The target is a cyclic nucleotide-binding domain-containing protein from Flavobacteriaceae.

Target sequence: MSIYTNIANHIALNPSEREYLDTKLRLKHIPKKTMLLEQGEVAKKFYYVDQGSLRAFNTNTKGKESTIMFAMKDWWITDMYAFMNQKPALVSIETLEKCALVELDFKAMESVLDKLPKLERYFRILFQRAYVREQLRVLDNISSDVEQRYFRFIEKYPDVSRKITQKQLASYLGVTPEFLSQIKNK

Starting minibinder: MEEIFEKFIEKLQKIDFKKFSLRVIVLAFSLLQYFLIQLNNGDEDNLELVESFFDEVFELIKKDKS

Backbone model:
Amino acid sequence: MSIYTNIANHIALNPSEREYLDTKLRLKHIPKKTMLLEQGEVAKKFYYVDQGSLRAFNTNTKGKESTIMFAMKDWWITDMYAFMNQKPALVSIETLEKCALVELDFKAMESVLDKLPKLERYFRILFQRAYVREQLRVLDNISSDVEQRYFRFIEKYPDVSRKITQKQLASYLGVTPEFLSQIKNK
Amino acid sequence: MEEIFEKFIEKLQKIDFKKFSLRVIVLAFSLLQYFLIQLNNGDEDNLELVESFFDEVFELIKKDKS
């Protein structure tokens, strides 16, 4: 599993620490277009992406979907507020393709952080990076510089860009599908 | 709506993440995602809920001084 290579980039686990963590992780193979979390459910699991890609999205009372996040190899995904507080999720999460996912349920997460406190540093580094990325994304969404957002996304995430619909990407960038189509045809 | 976001971004930019726990970082990240959801939905009924959620998150951040 690539999860240990990813962890090793930030902290060192000795063999007994790795063995303990192994008892808490569950590898699952999930088909394309599978709902892992439905909006309104308590988010009981945190997923590491060993292979594949996913999206998180919100559906409002009028049926409008807003894609909030994509996740790919070496990322973690869940509704973090819902998961940490064991509350109803604000997003649904679905696979965009066949995935190999490593699951960590809430109880296991608590046990792991208690037993292996150095994993707090690992998650802190990853979530600080995620926070900065989301802060920039929110700022970009309230600006008019959509062409740059599109080309940066395509350049940075070429694999995800091939696996999502134009409608899903448009909602992620905060634009209409028609406007996105105009950018692509220039 | 952008005015609400600008207020909260200013507060978030003052956070020194080196000093705060994983829980605080997760809450700050979730606040940004919740704001994106409300921005895309355009539902003014959620304004009170947005402000209440932000207040809850900043209360937890205050308590996490260490």
């Amino acid at each position: 599993m690539s999860i240990y290579t990813n962890i090793a980039n930030h902290i060192a686990l000795n063999p007994s620490e790795r063995e303990y963590l192994d008892t808490k992780l569950r590898l699952k193979h999930i088909p394309k277009k599978t709902m892992l979390l439905e909006q309104g459910e308590v988010a009981k699991k945190f997923y590491y992406v060993d292979q594949g890609s996913l999206r998180a999205f919100n559906t409002n009372t009028k049926g409008k979907e807003s894609t909030i996040m994509f996740a790919m190899k070496d990322w973690w995904i869940t509704d973090m507020y819902a998961f940490m507080n064991q509350k109803p999720a604000l997003v649904s999460i679905e696979t965009l393709e066949k995935c190999a996912l490593v699951e960590l349920d809430f109880k296991a997460m608590e046990s792991v952080l208690d037993k292996l406190p150095k994993l707090e540093r690992y998650f802190r580094i990853l979530f600080q990076r995620a926070y900065v990325r989301e802060q920039l994304r929110v700022l970009d969404n309230i600006s008019s510089d959509v062409e740059q957002r599109y080309f940066r996304f395509i350049e940075k995430y070429p694999d995800v860009s091939r696996k999502i619909t134009q409608k899903q990407l448009a909602s992620y960038l905060g634009v209409t599908p028609e406007f996105l189509s105009q950018i692509k045809n220039k | 709506m952008e005015e609400i976001f600008e207020k909260f971004i200013e507060k978030l930019q003052k956070i020194d993440f080196k000093k705060f726990s994983l829980r605080v970082i997760v809450l700050a990240f979730s606040l940004l995602q919740y704001f994106l959801i409300q921005l895309n939905n355009g539902d003014e009924d959620n304004l009170e809920l947005v402000e209440s959620f932000f207040d809850e998150v900043f209360e937890l951040i205050k308590k996490d001084k260490s």

All structures and outcomes here are computed predictions, with nothing measured in a lab.

Problem. Binder Ile9 grazes target Gln135, Leu32 rests on target Tyr131, Glu134, Gln135 and Val138, and Asn41 hydrogen-bonds to target Asn58. Does I9S+L32I+N41R improve complementarity at the interface?

Solution. No, predicted binding worsens, and the starting design remains the current lead. The variant cannot be placed reliably, so contacts cannot show which mutation hurts.

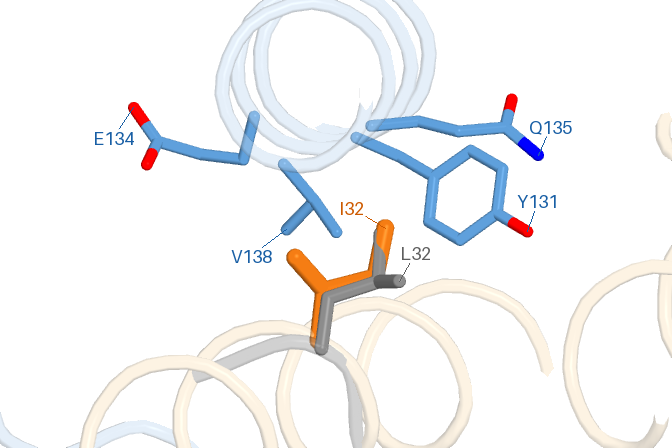
L32I beside target Tyr131, Glu134, Gln135 and Val138, with the old side chain gray, the new one orange and target residues blue. Each close-up shows one of several predicted models, with close polar atoms joined by dashes; the discussion ignores those that don't recur across predictions.

Problem. Binder Phe5 touches target Val138, Leu139 and Ile142, Val26 meets target Met80, Met84 and Phe127, and Leu27 lies against target Tyr81. Any binding benefit from F5L+V26I+L27K?

Solution. No predicted benefit, no harm, and the lead stands. Ile26 keeps valine's partners, Leu5 retains only target Ile142, and Lys27 finds no lasting contact.

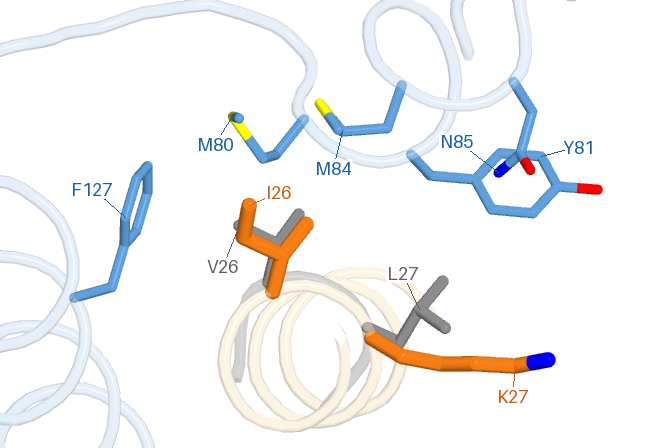
V26I and L27K near target Met80, Tyr81, Met84 and Phe127.

Problem. Val26, in the binder's second helix, faces target Met80, Met84 and Phe127. What is the outcome of V26I alone on complex formation?

Solution. Complex formation is predicted to be favoured, and this becomes the current lead. Isoleucine meets the same residues, its extra carbon probably filling this hydrophobic patch better. F5L, L27K or both apparently offset that gain earlier.

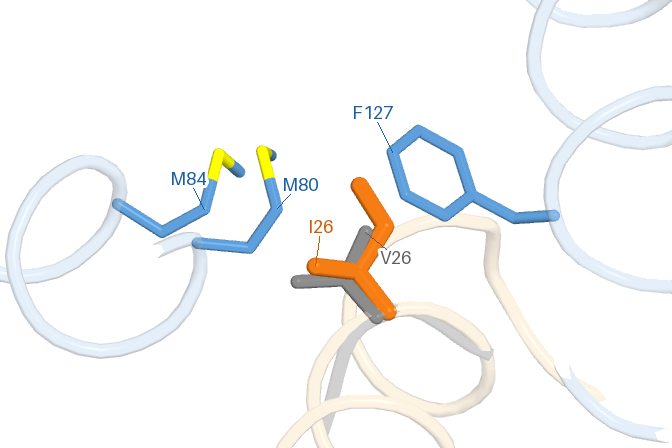
V26I with target Met80, Met84 and Phe127.

Problem. Binder Leu12 touches target Tyr131, Lys18 brushes target Arg124 and Gln128, and Ile37 meets target Asn58, Ile68 and Leu90. Suppose L12F+K18Y+I37L were present. Would this be a poorer binder?

Solution. No, it is predicted to be about as good, and the lead stays. Phe12 adds a backbone hydrogen bond to target Tyr131, Tyr18 has no stable partner, and Leu37 trades target Leu90 for Ser66. These small changes may balance out.

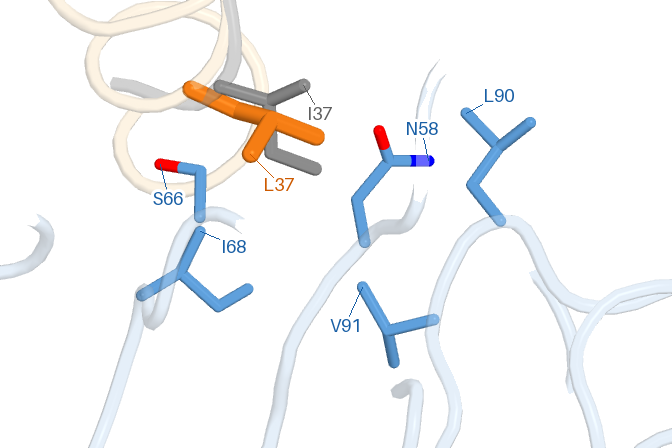
I37L among target Asn58, Ser66, Ile68 and Leu90.

Problem. Binder Tyr34 hydrogen-bonds to target Asp79 and lies against target Tyr81 and Leu90. Does Y34N improve complementarity?

Solution. No, predicted binding worsens greatly, so the mutation is dropped. Asn34 only skims target Leu90, and binder Asn41 loses target Lys64 and Ser66. Asparagine is probably too short to replace either the ring's packing or the hydroxyl's bond.

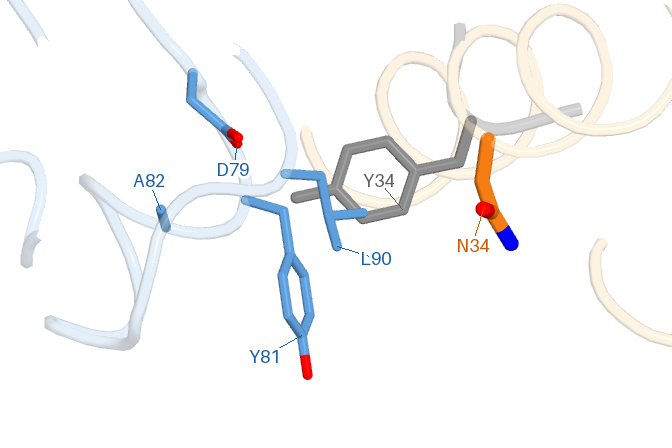
Y34N beside target Asp79, Tyr81 and Leu90.

Problem. Binder Tyr34, Asn40 and Glu56 hydrogen-bond to the target's Asp79, Ser171 backbone and Tyr81, respectively. Any binding benefit from Y34N+N40H+E56I?

Solution. None. It is a large predicted liability, and the lead stands. No dependable complex emerges. Y34N could account for the loss, so the other two mutations cannot be judged.

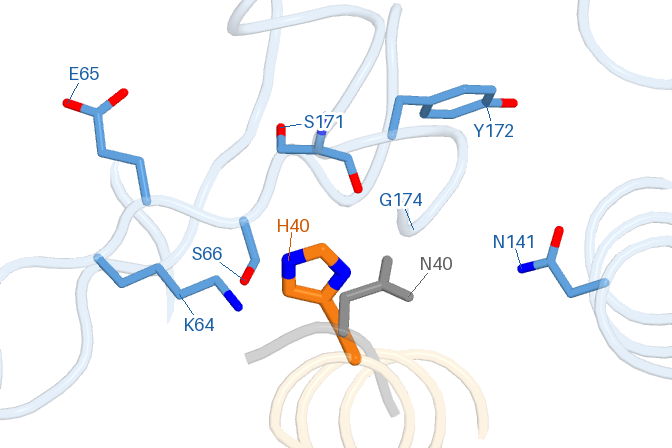
N40H near target Lys64, Ser66, Asn141 and Ser171.

Problem. Binder Leu12 contacts target Tyr131, and Gln33 sits against target Ile68 and Glu134. What does L12V+Q33L do to complex formation?

Solution. It is predicted to be strongly disfavoured, and the lead is unchanged. Removing a polar group beside target Glu134 may be costly, but the variant's placement is uncertain and neither mutation is isolated.

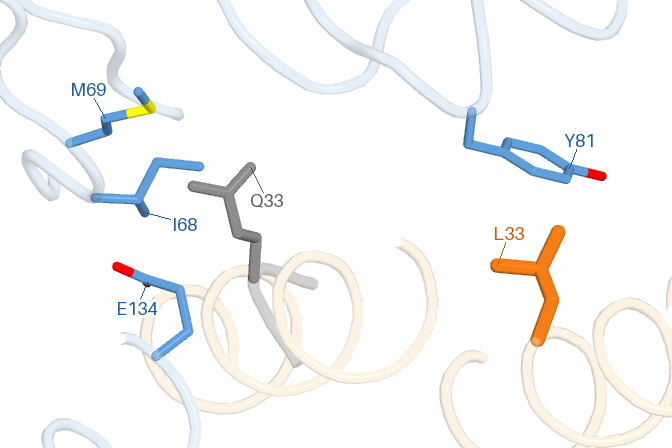
Q33L, laid onto the earlier design's pose, with target Ile68, Met69, Tyr81 and Glu134.

Problem. Binder Ser21 grazes target Arg124, Ala28 meets target Tyr131, and Phe53 touches target Tyr81. Suppose S21W+A28V+F53L were present. Would this be a poorer binder?

Solution. Yes, a far poorer one in the prediction, so it is set aside. Crowding by tryptophan or valine is possible, as is lost aromatic packing, but there is no trustworthy pose to tell.

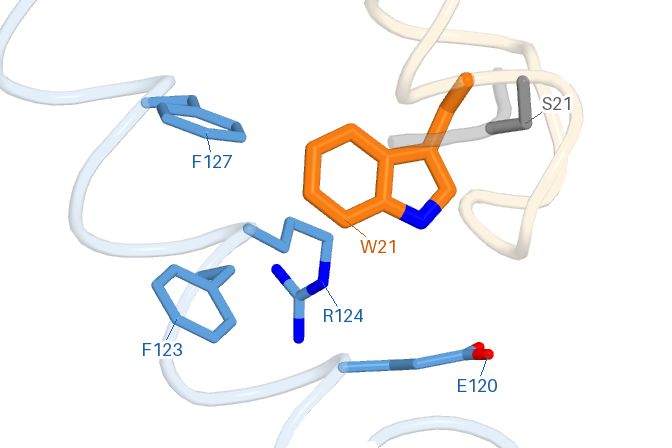
S21W near target Glu120, Phe123, Arg124 and Phe127.

Problem. Binder Phe29 nestles against target Phe127, Ala130, Tyr131 and Glu134. Does F29Y improve complementarity?

Solution. Yes, predicted binding improves, giving a new lead. Tyr29 keeps those contacts and reaches target Met80, while binder Leu22 gains target Leu113. No new hydrogen bond appears, so the hydroxyl may simply extend the fit.

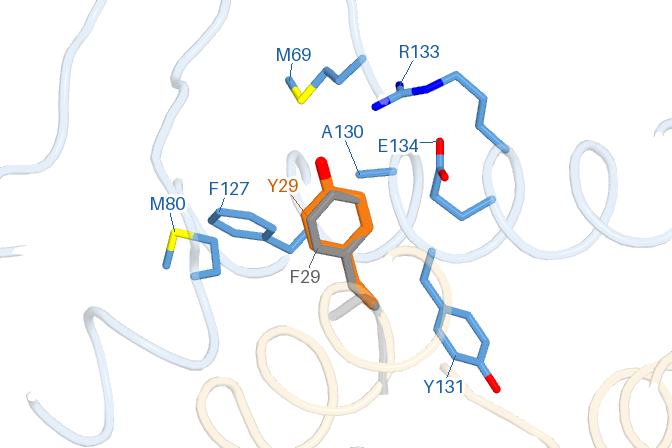
F29Y among target Met80, Phe127, Ala130, Tyr131 and Glu134.

Problem. Binder Gln13 brushes target Gln135 and Leu139, loop residue Phe17 covers target Gln128, Tyr131 and Val132, and Leu36 meets target Arg137, Val138 and Asn141. Any binding benefit from Q13E+F17Y+L36I?

Solution. Yes, a predicted benefit, and all three carry forward. Their partners persist, except that Ile36 loses target Asn141. Binder Phe35 gains target Val138, and Asn40 bonds to the target's Ser171 backbone. A subtle repositioning may help, but no single mutation can be credited.

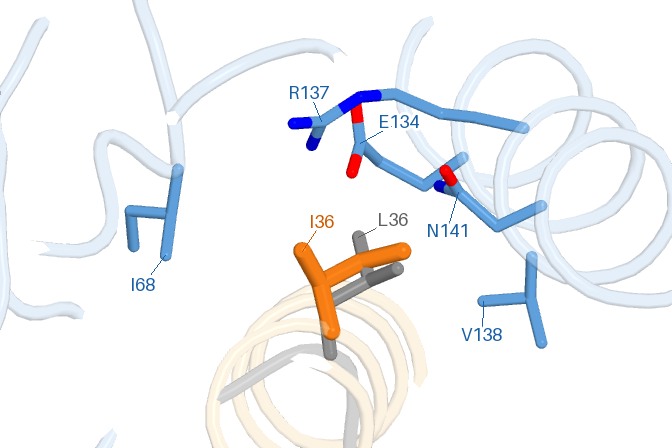
L36I beside target Arg137, Val138 and Asn141.

Problem. Binder Ser30 touches target Met80 and Tyr81, hydrogen-bonding to the latter's backbone, while Asn41 bonds to target Asn58 and touches target Asn60. What is the outcome of S30I+N41Q on complex formation?

Solution. It is predicted to be strongly disfavoured, and the lead stays. Gln41 bonds to target Asn58, Asn60 and Lys64, but Ile30 loses serine's bond. The added bonds seem unable to compensate.

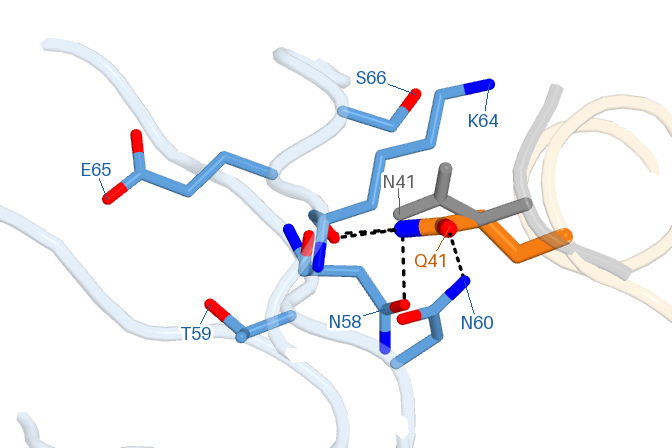
N41Q with target Asn58, Asn60, Lys64 and Ser66.

Problem. Suppose only S30I were present, replacing the binder serine bonded to the target's Tyr81 backbone. Would this be a poorer binder?

Solution. Yes, it is predicted to be far poorer and is not kept. Ile30 still touches target Met80 and Tyr81, without the bond. Binder Arg23 loses its bond to target Asn85, and Leu27 leaves target Tyr81. This spot likely needs serine's small size, its hydroxyl or both.

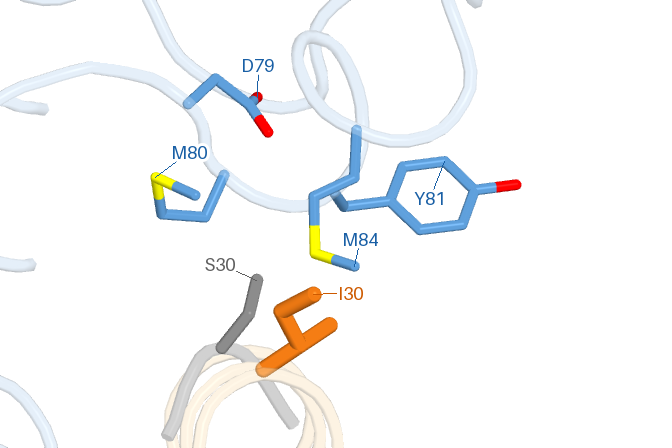
S30I against target Asp79, Met80, Tyr81 and Met84.

Problem. Binder Ile25 lies on target Phe127, Gln128 and Tyr131, sharing the last with binder Ala28. Does I25S+A28L improve complementarity?

Solution. No, predicted binding worsens, and the lead holds. Ser25 loses target Tyr131, Leu28 keeps it, and contacts along the binder's first helix rearrange. Lost hydrophobic packing, added bulk or both may be responsible.

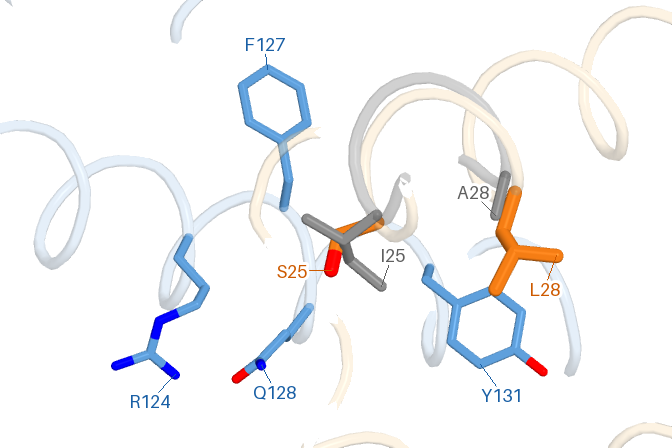
I25S and A28L with target Arg124, Phe127, Gln128 and Tyr131.

Problem. Binder loop residue Phe20 skims target Arg124 and Tyr131, and Phe35 rests on target Val138. Any binding benefit from F20L+F35M?

Solution. Yes, a predicted benefit, making this the current lead. Leu20 only grazes target Arg124, and Met35 keeps target Val138. The contacts do not explain the gain.

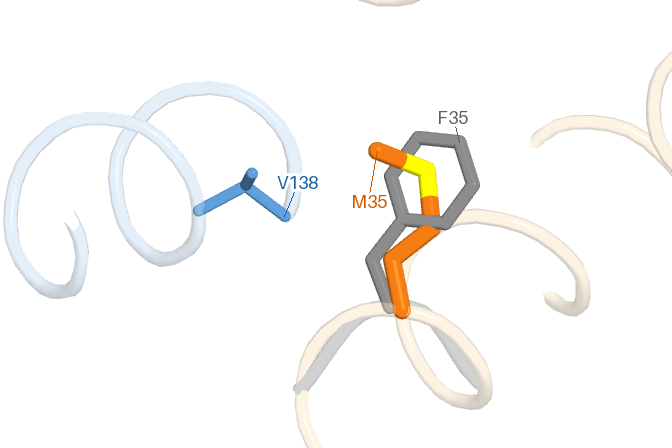
F35M beside target Val138.

Problem. Binder Asn41 now hydrogen-bonds to target Asn58 and Lys64 and touches target Asn60 and Ser66. What does N41Q alone do to complex formation?

Solution. It is predicted to leave complex formation unaffected, so Asn41 stays. Gln41 keeps those bonds and adds one to target Asn60. Either amide seems to suit this polar patch, and an extra bond need not help.

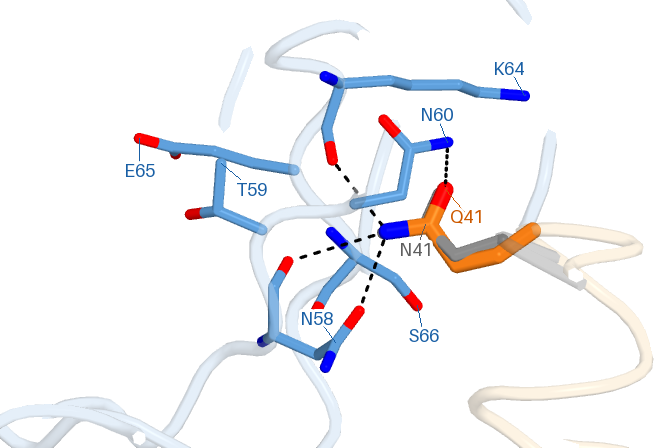
N41Q among target Asn58, Asn60, Lys64 and Ser66.

Problem. Binder Leu12 brushes target Tyr131 and Gln135, Leu22 meets target Leu113, Glu120, Phe123 and Arg124, and Leu32 contacts target Tyr131, Glu134, Gln135 and Val138. Suppose L12Q+L22I+L32Y were present. Would this be a poorer binder?

Solution. Yes, a far poorer one as modelled, and the lead stands. Gln12 stays peripheral, and Tyr32 adds a bond to target Gln135. Ile22 touches only target Phe123 and Phe127, while binder Tyr17 loses target Gln128 and Val132. Altered branching or the larger ring may disturb the fit.

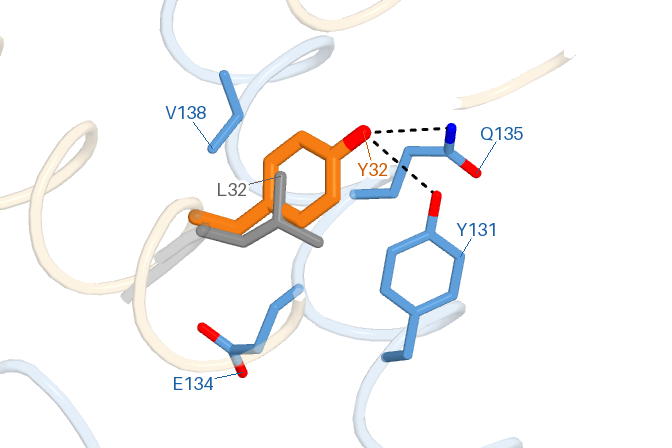
L32Y with target Tyr131, Glu134, Gln135 and Val138.

Problem. Ile9, in the binder's first helix, leans on target Val138 and Leu139. Does I9A improve complementarity?

Solution. No, predicted binding worsens, so Ile9 stays. Ala9 reaches only target Leu139. The lost hydrophobic contact probably outweighs new backbone bonds from binder Leu12 to target Tyr131 and Gln135.

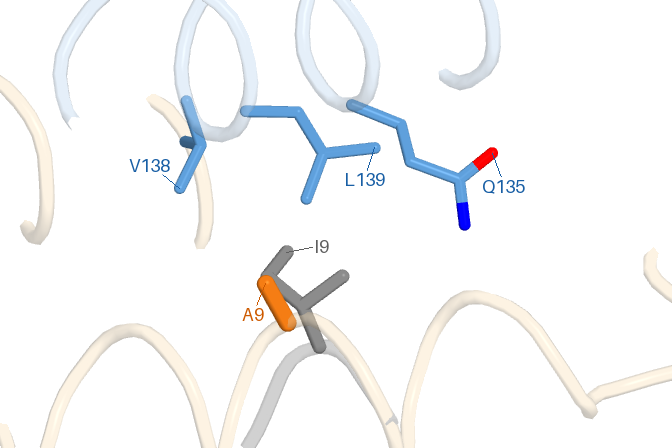
I9A near target Gln135, Val138 and Leu139.

The best design overall carries Q13E+F17Y+F20L+V26I+F29Y+F35M+L36I. Its interface is confidently modelled, and it is predicted to bind far better than the start.

Final sequence: MEEIFEKFIEKLEKIDYKKLSLRVIILAYSLLQYMIIQLNNGDEDNLELVESFFDEVFELIKKDKS

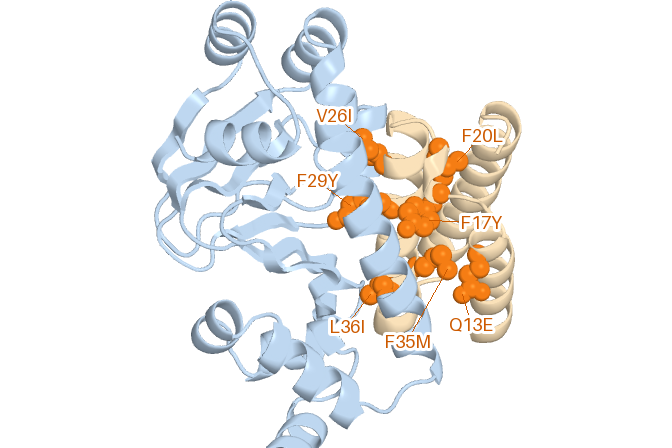
The final complex, with the target pale blue, the binder pale orange and side chains that differ from the start as orange spheres.

The predictions favour an interface carried by the binder's second helix. Modest enlargements suit its hydrophobic centre: Ile26 against target Met80, Met84 and Phe127, and Tyr29 spanning target Met80 and Tyr131. Binder position 30 favours a small hydrogen-bonding serine, position 34 a tyrosine that reaches target Asp79, and position 41 accepts either amide. On the first helix, position 9 favours a hydrophobic side chain long enough to reach target Val138.

The predictions argue against isoleucine at binder position 30 and against shrinking positions 9 or 34. Less certainly, because these changed only in groups, they favour keeping binder Leu22, Ile25 and Leu32 as they are, Ala28 small and Gln33 polar. Extra hydrogen bonds are not expected to make up for disturbed packing.